The target is a YlbF family regulator from Clostridia, or possibly one domain of it.

Target sequence: MNEVFLKTRELGEAILKSEEFARVKEAEEKAMKNTEAAETMGKYLEAKGEMDRMMAMGEKDWARVKILSDEMSSYQERMNLIDDIRDLNNAREGFANLINQVNSVLRFIVTGEMEQNEGGCSGSCETCGGCGNIN

Starting minibinder: DDDDDDDDTTTTTKKVVKYIFSAMSYATDSFYNTIRSIIDNDDDDDDEDALYKLLNALFMMSSILKAAQSLLSS

Predicted structure:
Amino acid sequence: MNEVFLKTRELGEAILKSEEFARVKEAEEKAMKNTEAAETMGKYLEAKGEMDRMMAMGEKDWARVKILSDEMSSYQERMNLIDDIRDLNNAREGFANLINQVNSVLRFIVTGEMEQNEGGCSGSCETCGGCGNIN
Amino acid sequence: DDDDDDDDTTTTTKKVVKYIFSAMSYATDSFYNTIRSIIDNDDDDDDEDALYKLLNALFMMSSILKAAQSLLSS
């Protein structure tokens, strides 16, 4: 109804029409249709999952570790050569930058808060050393 | 020299790929639908709610984008 709310809707539309958003949507569609990208990413994630499980066991099989490490490096190098994966990562970075800039400005305007920390010491990290006093 | 004939590996790889792409595409589509809903509700009585909905959608999308980048990093 009033001017502020009209501008809010116009901002939403501008974001959806932005080049940054269009690039993310286009890159996601290309990556989903690219069989090589999908297979390479899946193989990397599968090898990483097996490595994580092996490291959680505490016992190390050096031959297995070397095989998994080589596979992960190989798939990661192959992913970096796939244009659709590189385009997707670049598109996401550009869109994230746009979103972060908009969010920072709007959050400050609406809440009056510019601080990165909510109340000085984020209640999760720095208070961990102080949480023991409550127990 | 490894597993050049692994049928289970191929099936597992396709499951992982579907999960990752589906989650990322769902997040982007959810963002679009949320913003579209804010735009299309210009006659709604909750005009102040539109701004807070936009801020929440932007924050959630930023967090999802950061998580997606971290997932593929070593």
């Amino acid at each position: 109804m009033n001017e502020v709310f009209l501008k809010t809707r116009e901002l939403g539309e501008a974001i959806l029409k932005s080049e940054e958003f269009a690039r993310v949507k286009e890159a996601e569609e290309k990556a989903m249709k690219n069989t090589e990208a999908a297979e390479t990413m899946g193989k990397y994630l599968e090898a990483k999952g097996e490595m994580d499980r092996m490291m959680a066991m505490g016992e190390k099989d050096w031959a297995r570790v070397k095989i998994l490490s080589d596979e992960m490096s190989s798939y990661q190098e192959r992913m970096n050569l796939i244009d659709d994966i590189r385009d997707l990562n670049n598109a996401r970075e550009g869109f994230a930058n746009l979103i972060n800039q908009v969010n920072s400005v709007l959050r400050f305007i609406v809440t009056g808060e510019m601080e990165q920390n909510e109340g000085g010491c984020s209640g999760s990290c720095e208070t961990c050393g102080g949480c023991g006093n409550i127990n | 020299d490894d597993d050049d004939d692994d049928d289970d590996t191929t099936t597992t790889t396709k499951k992982v790929v579907k999960y990752i792409f589906s989650a990322m595409s769902y997040a982007t589509d959810s963002f679009y639908n949320t913003i579209r809903s804010i735009i299309d509700n210009d006659d709604d009585d909750d005009d102040e709610d539109a701004l807070y909905k936009l801020l929440n959608a932007l924050f959630m999308m930023s967090s999802i984008l950061k998580a997606a980048q971290s997932l593929l990093s070593s």

Every structure and every change in binding described here is a computer prediction, not a measurement.

## Candidate 1: Positions 31, 68 and 72

Mutating the binder's Phe31 to His, Ala68 to Ile and Leu72 to Tyr brings a predicted loss. In the starting design, our template, Phe31 nestles among the target's Ile15, Leu16, Phe21 and Phe95, while Ala68 meets target Arg92 and Leu72 meets target Met41. The mutant cannot be placed reliably. A polar histidine may suit that oily pocket poorly, though either larger side chain could also cause crowding.

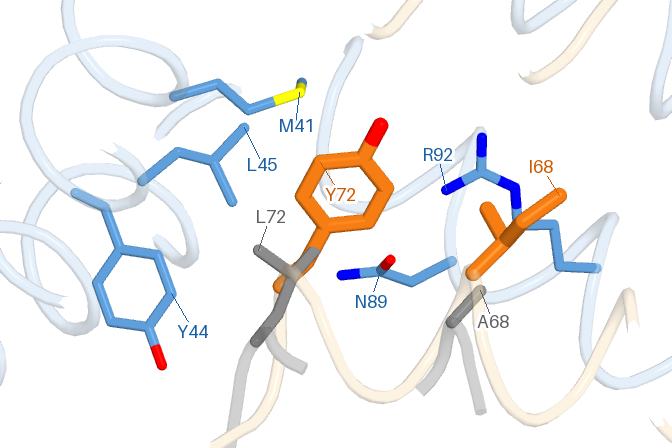
Leu72 to Tyr and Ala68 to Ile near target Met41, Tyr44 and Arg92, with old side chains gray, new ones orange and target residues blue. Dashes in these pictures mark polar contacts in a single prediction; the text counts only contacts that most of the models share.

## Candidate 2: Positions 2, 55 and 65

Asp2 to Ile, Leu55 to Val and Leu65 to Gln add up to a predicted loss, with no dependable binding arrangement. Removing Asp2 takes a negative charge away from the target's Glu71. But Leu55 covers target Leu106 and Val110, and Leu65 lies against target Arg92, Phe95 and Ala96. Shortening one leucine and making the other polar plausibly costs more than any repulsion relieved.

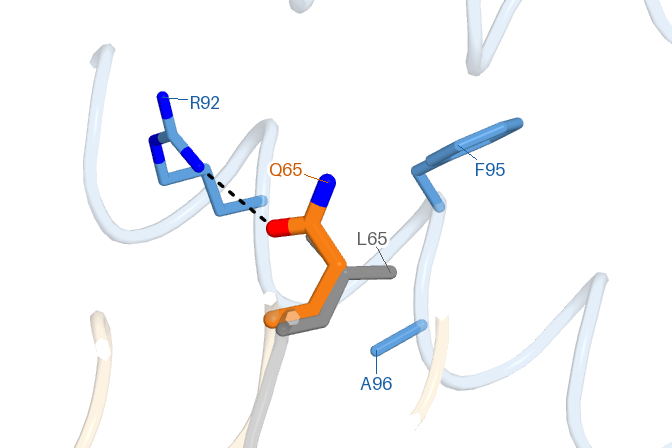
Leu65 to Gln beside target Arg92, Phe95 and Ala96.

## Candidate 3: Position 73

Ser73 to Asn leaves predicted binding about the same. The serine grazes the target's Tyr44, and the asparagine grazes its Gln76 instead. Neither does much from the binder's tail, and the template stays.

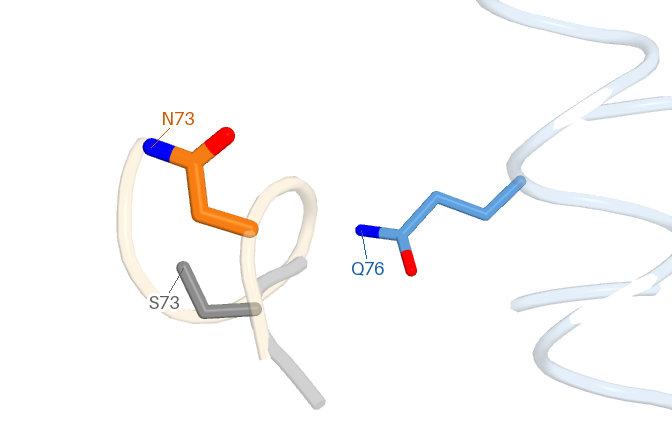
Ser73 to Asn near target Gln76.

## Candidate 4: Positions 42, 48 and 59

Asp42 to Asn, Glu48 to Lys and Phe59 to Leu produce no clear predicted change. Asn42 settles against the target's Phe5, while Lys48 gives up the contact glutamate had with that ring. Position 59 only skims target Asn103 with either side chain. Binder Leu55 also slips off target Val110. These small trades may cancel, and none is kept.

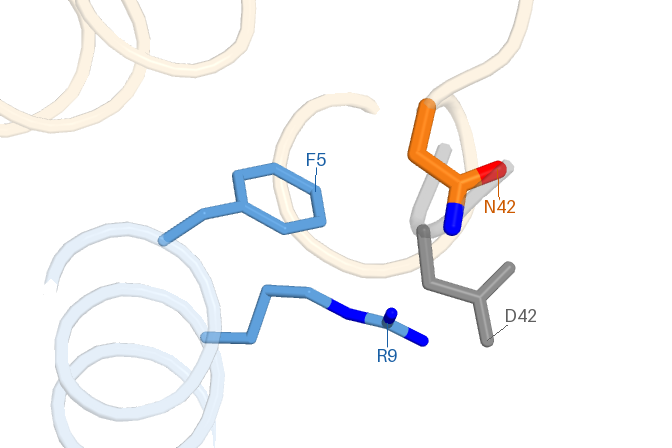
Asp42 to Asn with target Phe5 and Arg9.

## Candidate 5: Positions 6, 13 and 47

Asp6 to Glu, Thr13 to Ser and Asp47 to Gly yield a predicted gain and become the new template. The contacts don't readily explain it. Position 6 has no steady partner before or after. Ser13 stays against the target's Gly42 but lacks threonine's hydrogen bond to target Glu46, and Gly47 only brushes the target's first helix, where aspartate rested on Phe5. Elsewhere, binder Met61 reaches target Ile99, while Leu55 leaves target Val110.

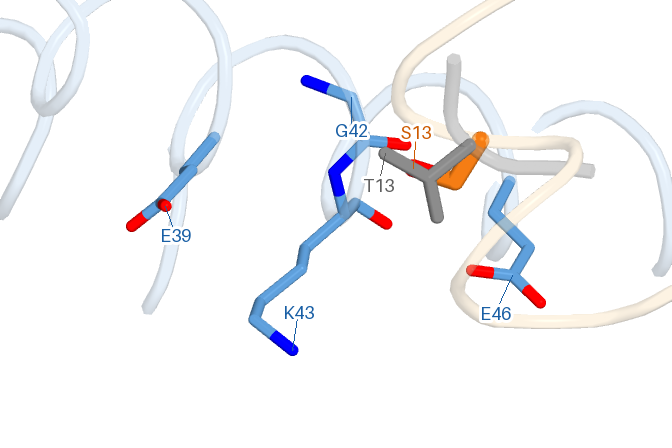
Thr13 to Ser near target Gly42, Lys43 and Glu46.

## Candidate 6: Positions 9, 25 and 31

With Thr9 to Ala, Ser25 to Gly and Phe31 to Met, the predicted loss is large, and the binder's placement becomes uncertain. Thr9 had no lasting contact, and Ser25 only skirted the target's Glu28 and Met32. Both candidates that replace Phe31 have lost ground, suggesting its pocket prefers a broad, nonpolar ring. Neither isolates it, however, and a flexible glycine at 25 could weaken the binder's first helix.

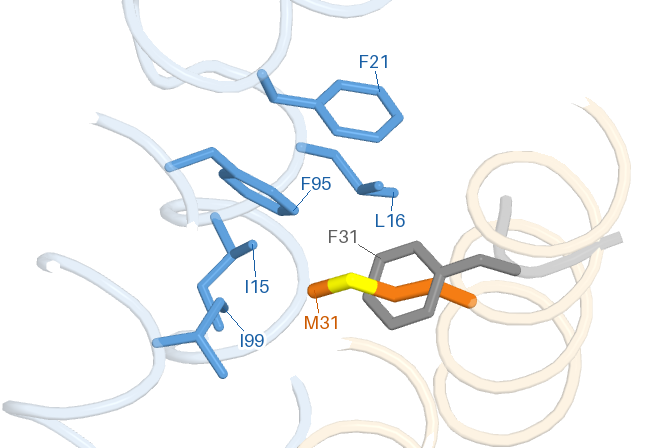
Phe31 to Met among target Ile15, Leu16, Phe21, Phe95 and Ile99.

## Candidate 7: Position 59

On its own, Phe59 to Glu gives a predicted gain. The phenylalanine hardly reached the target's Asn103, whereas glutamate forms a salt bridge with target Arg107. This polar edge seems better served by a complementary charge than by a hydrophobic side chain. Binder Ser13 also hydrogen-bonds to target Glu46, and Tyr52 meets target Val110. Glu59 joins the template.

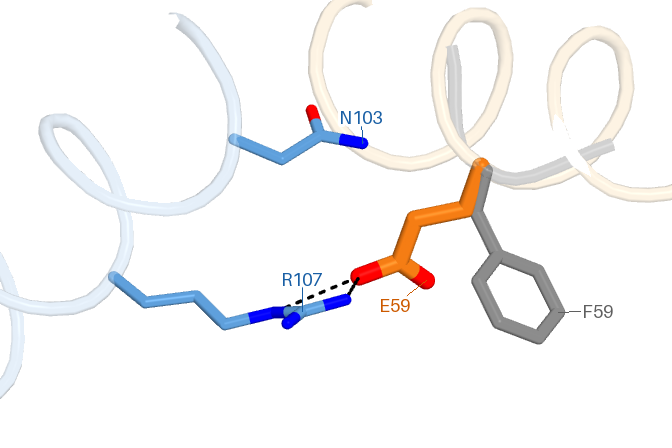
Phe59 to Glu with target Asn103 and Arg107.

## Candidate 8: Positions 32, 50 and 52

A predicted loss follows Tyr32 to His, Ala50 to Asn and Tyr52 to His. His32 still lies against the target's Leu16 and Phe21, and Asn50 against its Phe5, but His52 nearly lets go of target Val110. All three mutations put polar groups by nonpolar surfaces, so similar contacts may be worth less. The template is unchanged.

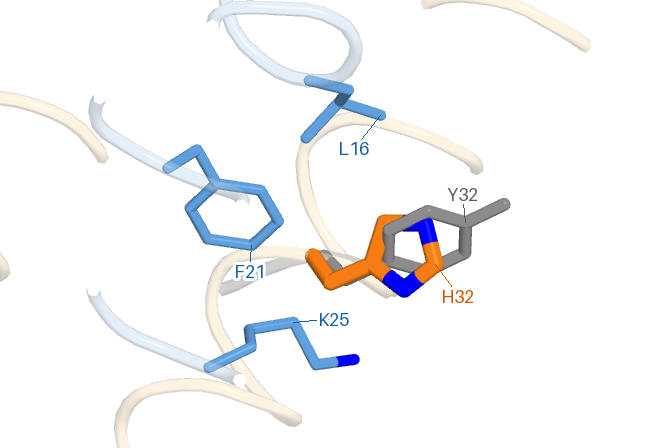
Tyr32 to His beside target Leu16, Phe21 and Lys25.

## Candidate 9: Position 17

Val17 to Ala earns a predicted gain and is carried forward. Valine sat against the target's Ala38 and Gly42, while alanine sits against Ala38 and Met41. Further along the binder, Met24 picks up target Arg92 and Thr28 packs against target Glu28. Alanine favors helices, and its small size probably lets the two helices fit together more closely.

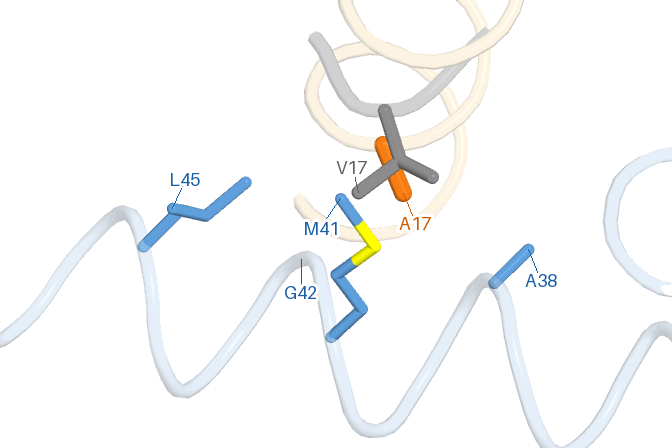
Val17 to Ala facing target Ala38, Met41 and Gly42.

## Candidate 10: Position 52

Tyr52 to Trp makes little predicted difference and is not adopted. The larger ring loses tyrosine's contact with the target's Val110, and binder Ile39 comes off target Arg9. Neither contact appears essential.

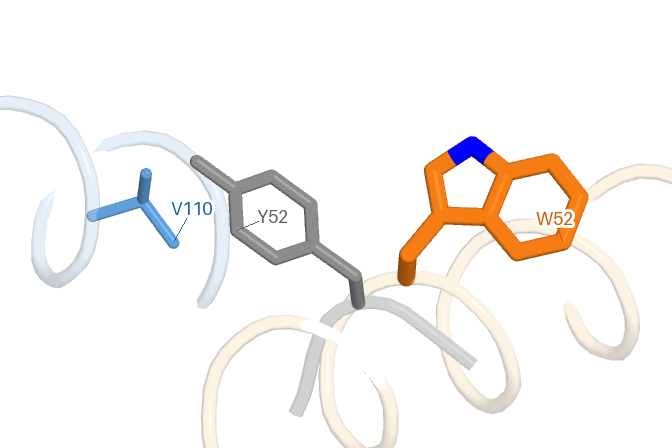
Tyr52 to Trp near target Val110.

## Candidate 11: Positions 52, 55 and 58

Combining Tyr52 to Trp, Leu55 to Gln and Leu58 to Lys causes a large predicted loss, and no convincing complex emerges. Trp52 alone was tolerated, so suspicion falls on the other two. Leu55 lay against the target's Asn103 and Leu106, and Leu58 reached in among its Ile15, Ile99, Val102 and Asn103. Burying an amide and a positive charge in such nonpolar surroundings is likely to be costly.

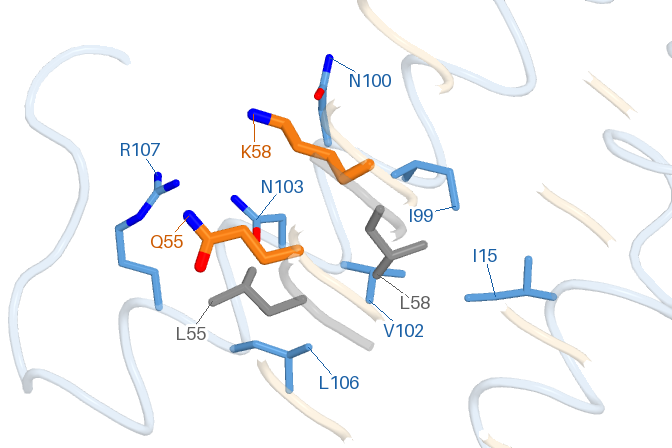
Leu58 to Lys and Leu55 to Gln near target Ile15, Ile99, Val102, Asn103 and Leu106.

## Candidate 12: Positions 10, 21 and 69

Thr10 to Leu, Phe21 to Leu and Gln69 to Leu deliver a predicted gain, and all enter the template. Leu10 drops a faint contact with the target's Glu39. Leu21 keeps target Ala31, Met32 and Met41 but releases Ala38. Where Gln69 had no stable partner, leucine lies along target Asn89, Arg92 and Glu93, whose side-chain carbons offer some nonpolar surface. Binder Leu72 also gains target Leu45. The added packing is a plausible cause, though no mutation is tested alone.

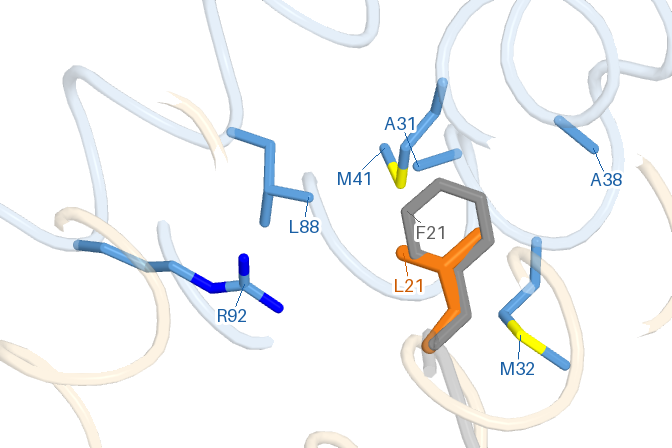
The binder's Phe21 to Leu among target Ala31, Met32, Ala38 and Met41.

## Candidate 13: Positions 32, 59 and 69

Tyr32 to Phe, Glu59 to Ala and Leu69 to Thr result in a predicted loss. Phe32 preserves the contacts with the target's Leu16 and Phe21. Ala59, however, cannot form the salt bridge to target Arg107, and Thr69 abandons the surface around target Arg92. Those missing interactions offer the simplest explanation, and the template keeps them.

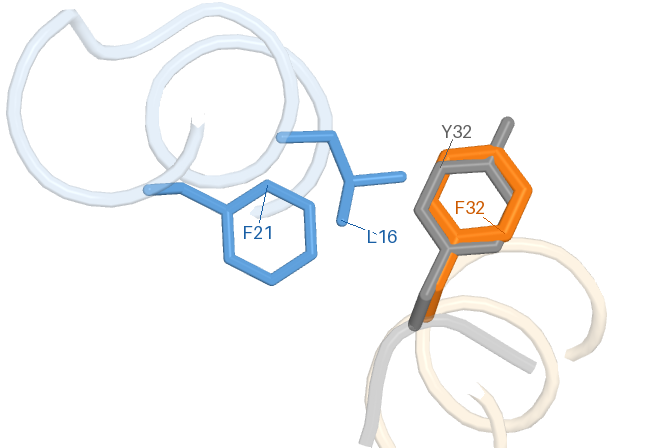
Tyr32 to Phe against target Leu16 and Phe21.

## Candidate 14: Positions 36, 51 and 66

Predicted binding holds roughly level with Arg36 to Gln, Leu51 to Phe and Lys66 to Glu. Gln36 forfeits a salt bridge to the target's Glu13, and Glu66 loses a glancing contact with its Asn100. Position 51 trades target Thr8 for Leu106 and Val110, which may compensate. The set is not kept.

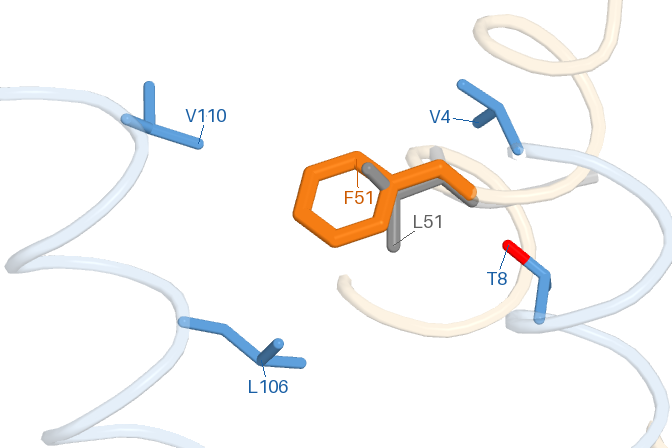
Leu51 to Phe among target Val4, Thr8, Leu106 and Val110.

## Candidate 15: Positions 28, 29 and 32

Thr28 to Ser, Asp29 to Asn and Tyr32 to Phe amount to a predicted loss. Ser28 retains the hydrogen bond to the target's Glu28 but, lacking a methyl group, no longer packs against target Phe21. Asn29 reduces a salt bridge with target Lys25 to a hydrogen bond. Phe32 again keeps its neighbors, although a cost from losing the hydroxyl cannot be excluded. The template stands.

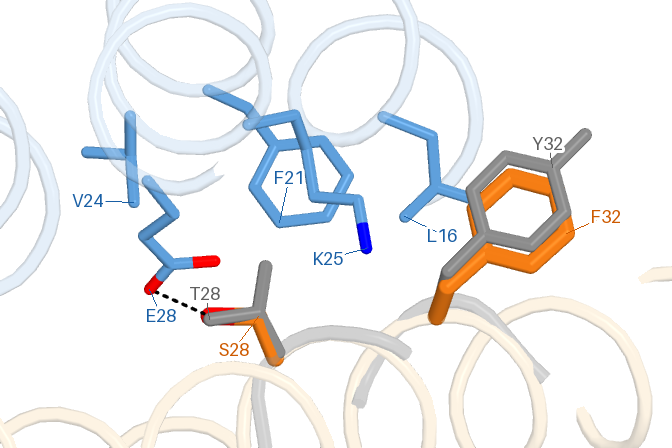
Thr28 to Ser and Tyr32 to Phe near target Leu16, Phe21, Lys25 and Glu28.

## Candidate 16: Position 22

Ser22 to Arg registers as neither a predicted gain nor a loss. Arginine stretches across the target's Met32, which serine scarcely reached, but binder Asp42 loses a salt bridge to target Arg9. With no net benefit, Ser22 remains.

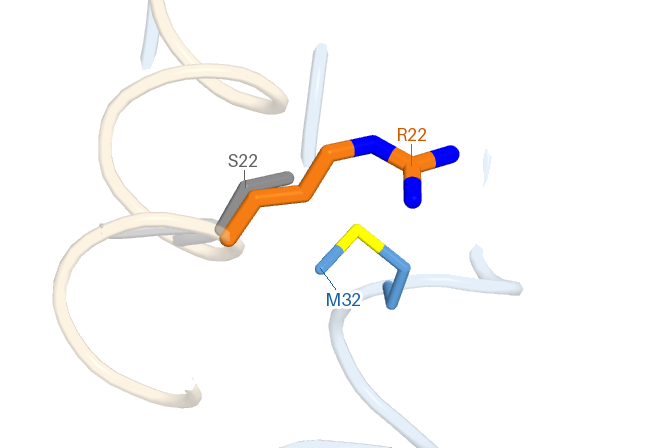
Ser22 to Arg beside target Met32.

## Candidate 17: Position 17

Ala17 to Asn leads to a large predicted loss. Asparagine holds neither of alanine's partners, the target's Ala38 and Met41, and binder Ser13 detaches from target Gly42, Lys43 and Glu46. New contacts from binder Leu71 to target Tyr44, and Leu72 to target Ile85 and Asn89, do not compensate. With alanine ahead of both valine and asparagine, this spot appears to need something small and nonpolar.

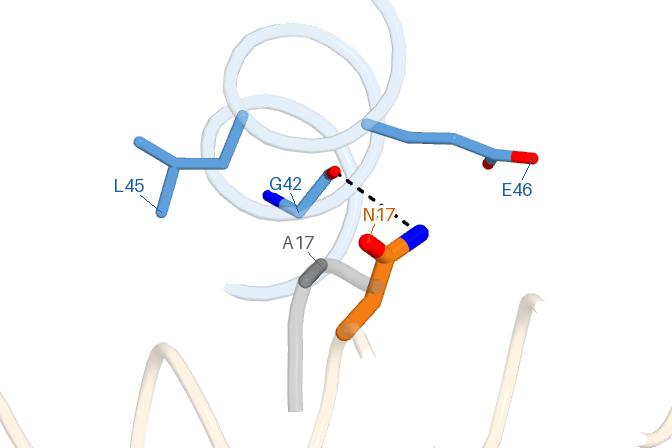
Ala17 to Asn near target Gly42, Leu45 and Glu46, with the old binder laid onto the new pose.

## Candidate 18: Positions 35, 36 and 42

Ile35 to Val, Arg36 to Lys and Asp42 to Ile come out about even in predicted binding. Val35 keeps the target's Gly12 and Leu16. The salt bridges from position 36 to target Glu13 and from 42 to target Arg9 disappear, while Ile42 spreads over target Met1, Phe5, Thr8 and Arg9. Binder Ala50 and Leu54 lose target Phe5 and Thr8, respectively. The new packing may offset these departures, and the template stays.

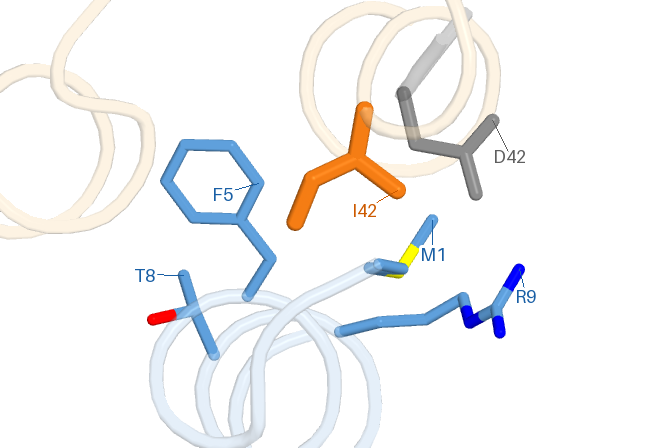
Asp42 to Ile with target Met1, Phe5, Thr8 and Arg9.

## Candidate 19: Position 35

Alone, Ile35 to Val has no appreciable predicted effect. Both side chains cover the target's Gly12 and Leu16, and binder Arg36 now leans on that leucine too. Either branched residue seems to fit, and isoleucine is retained.

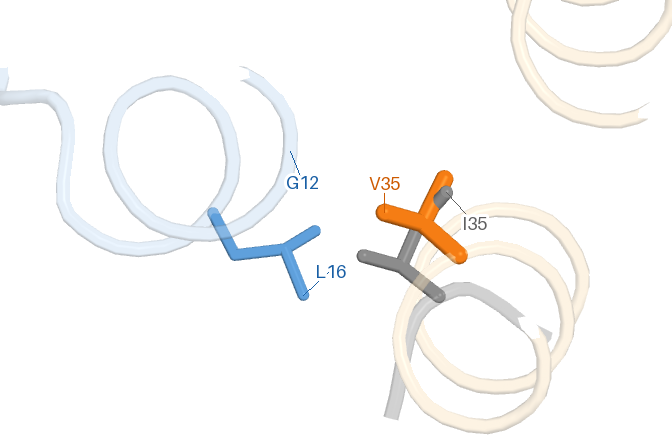
Ile35 to Val against target Gly12 and Leu16.

## What this target wants

The best design overall is candidate 12, a large predicted gain over the start, with a confidently modelled interface. It carries Glu6, Leu10, Ser13, Ala17, Leu21, Gly47, Glu59 and Leu69.

Final sequence: DDDDDEDDTLTTSKKVAKYILSAMSYATDSFYNTIRSIIDNDDDDDGEDALYKLLNALEMMSSILKAALSLLSS

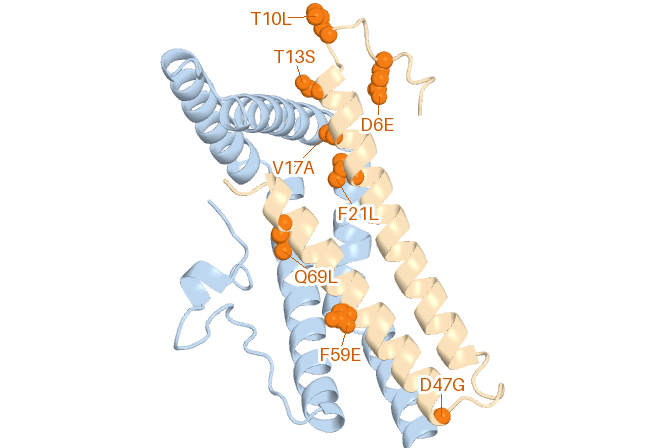
The final complex, with the target pale blue, the binder pale orange and side chains that differ from the start as orange spheres.

The predictions favor two helices presenting a mostly nonpolar face. Binder Phe31 and Leu58 address the patch around target Ile15, Phe95 and Ile99, flanked by binder Tyr32, Leu55 and Leu65. Leucines at 21 and 69 suit the surfaces near target Met41 and Arg92. These preferences rest on grouped mutations, so their individual weights are uncertain.

The clearest evidence favors a small alanine at binder position 17, facing target Ala38 and Met41, and a glutamate at 59 to pair with target Arg107. Binder Thr28 and Asp29, which meet target Glu28 and Lys25, also look worth keeping, while positions 22, 35, 36, 42, 52 and 73 tolerate some change.

Above all, the predictions favor keeping bulk and polarity away from position 17, and keeping polar or charged side chains out of the hydrophobic center.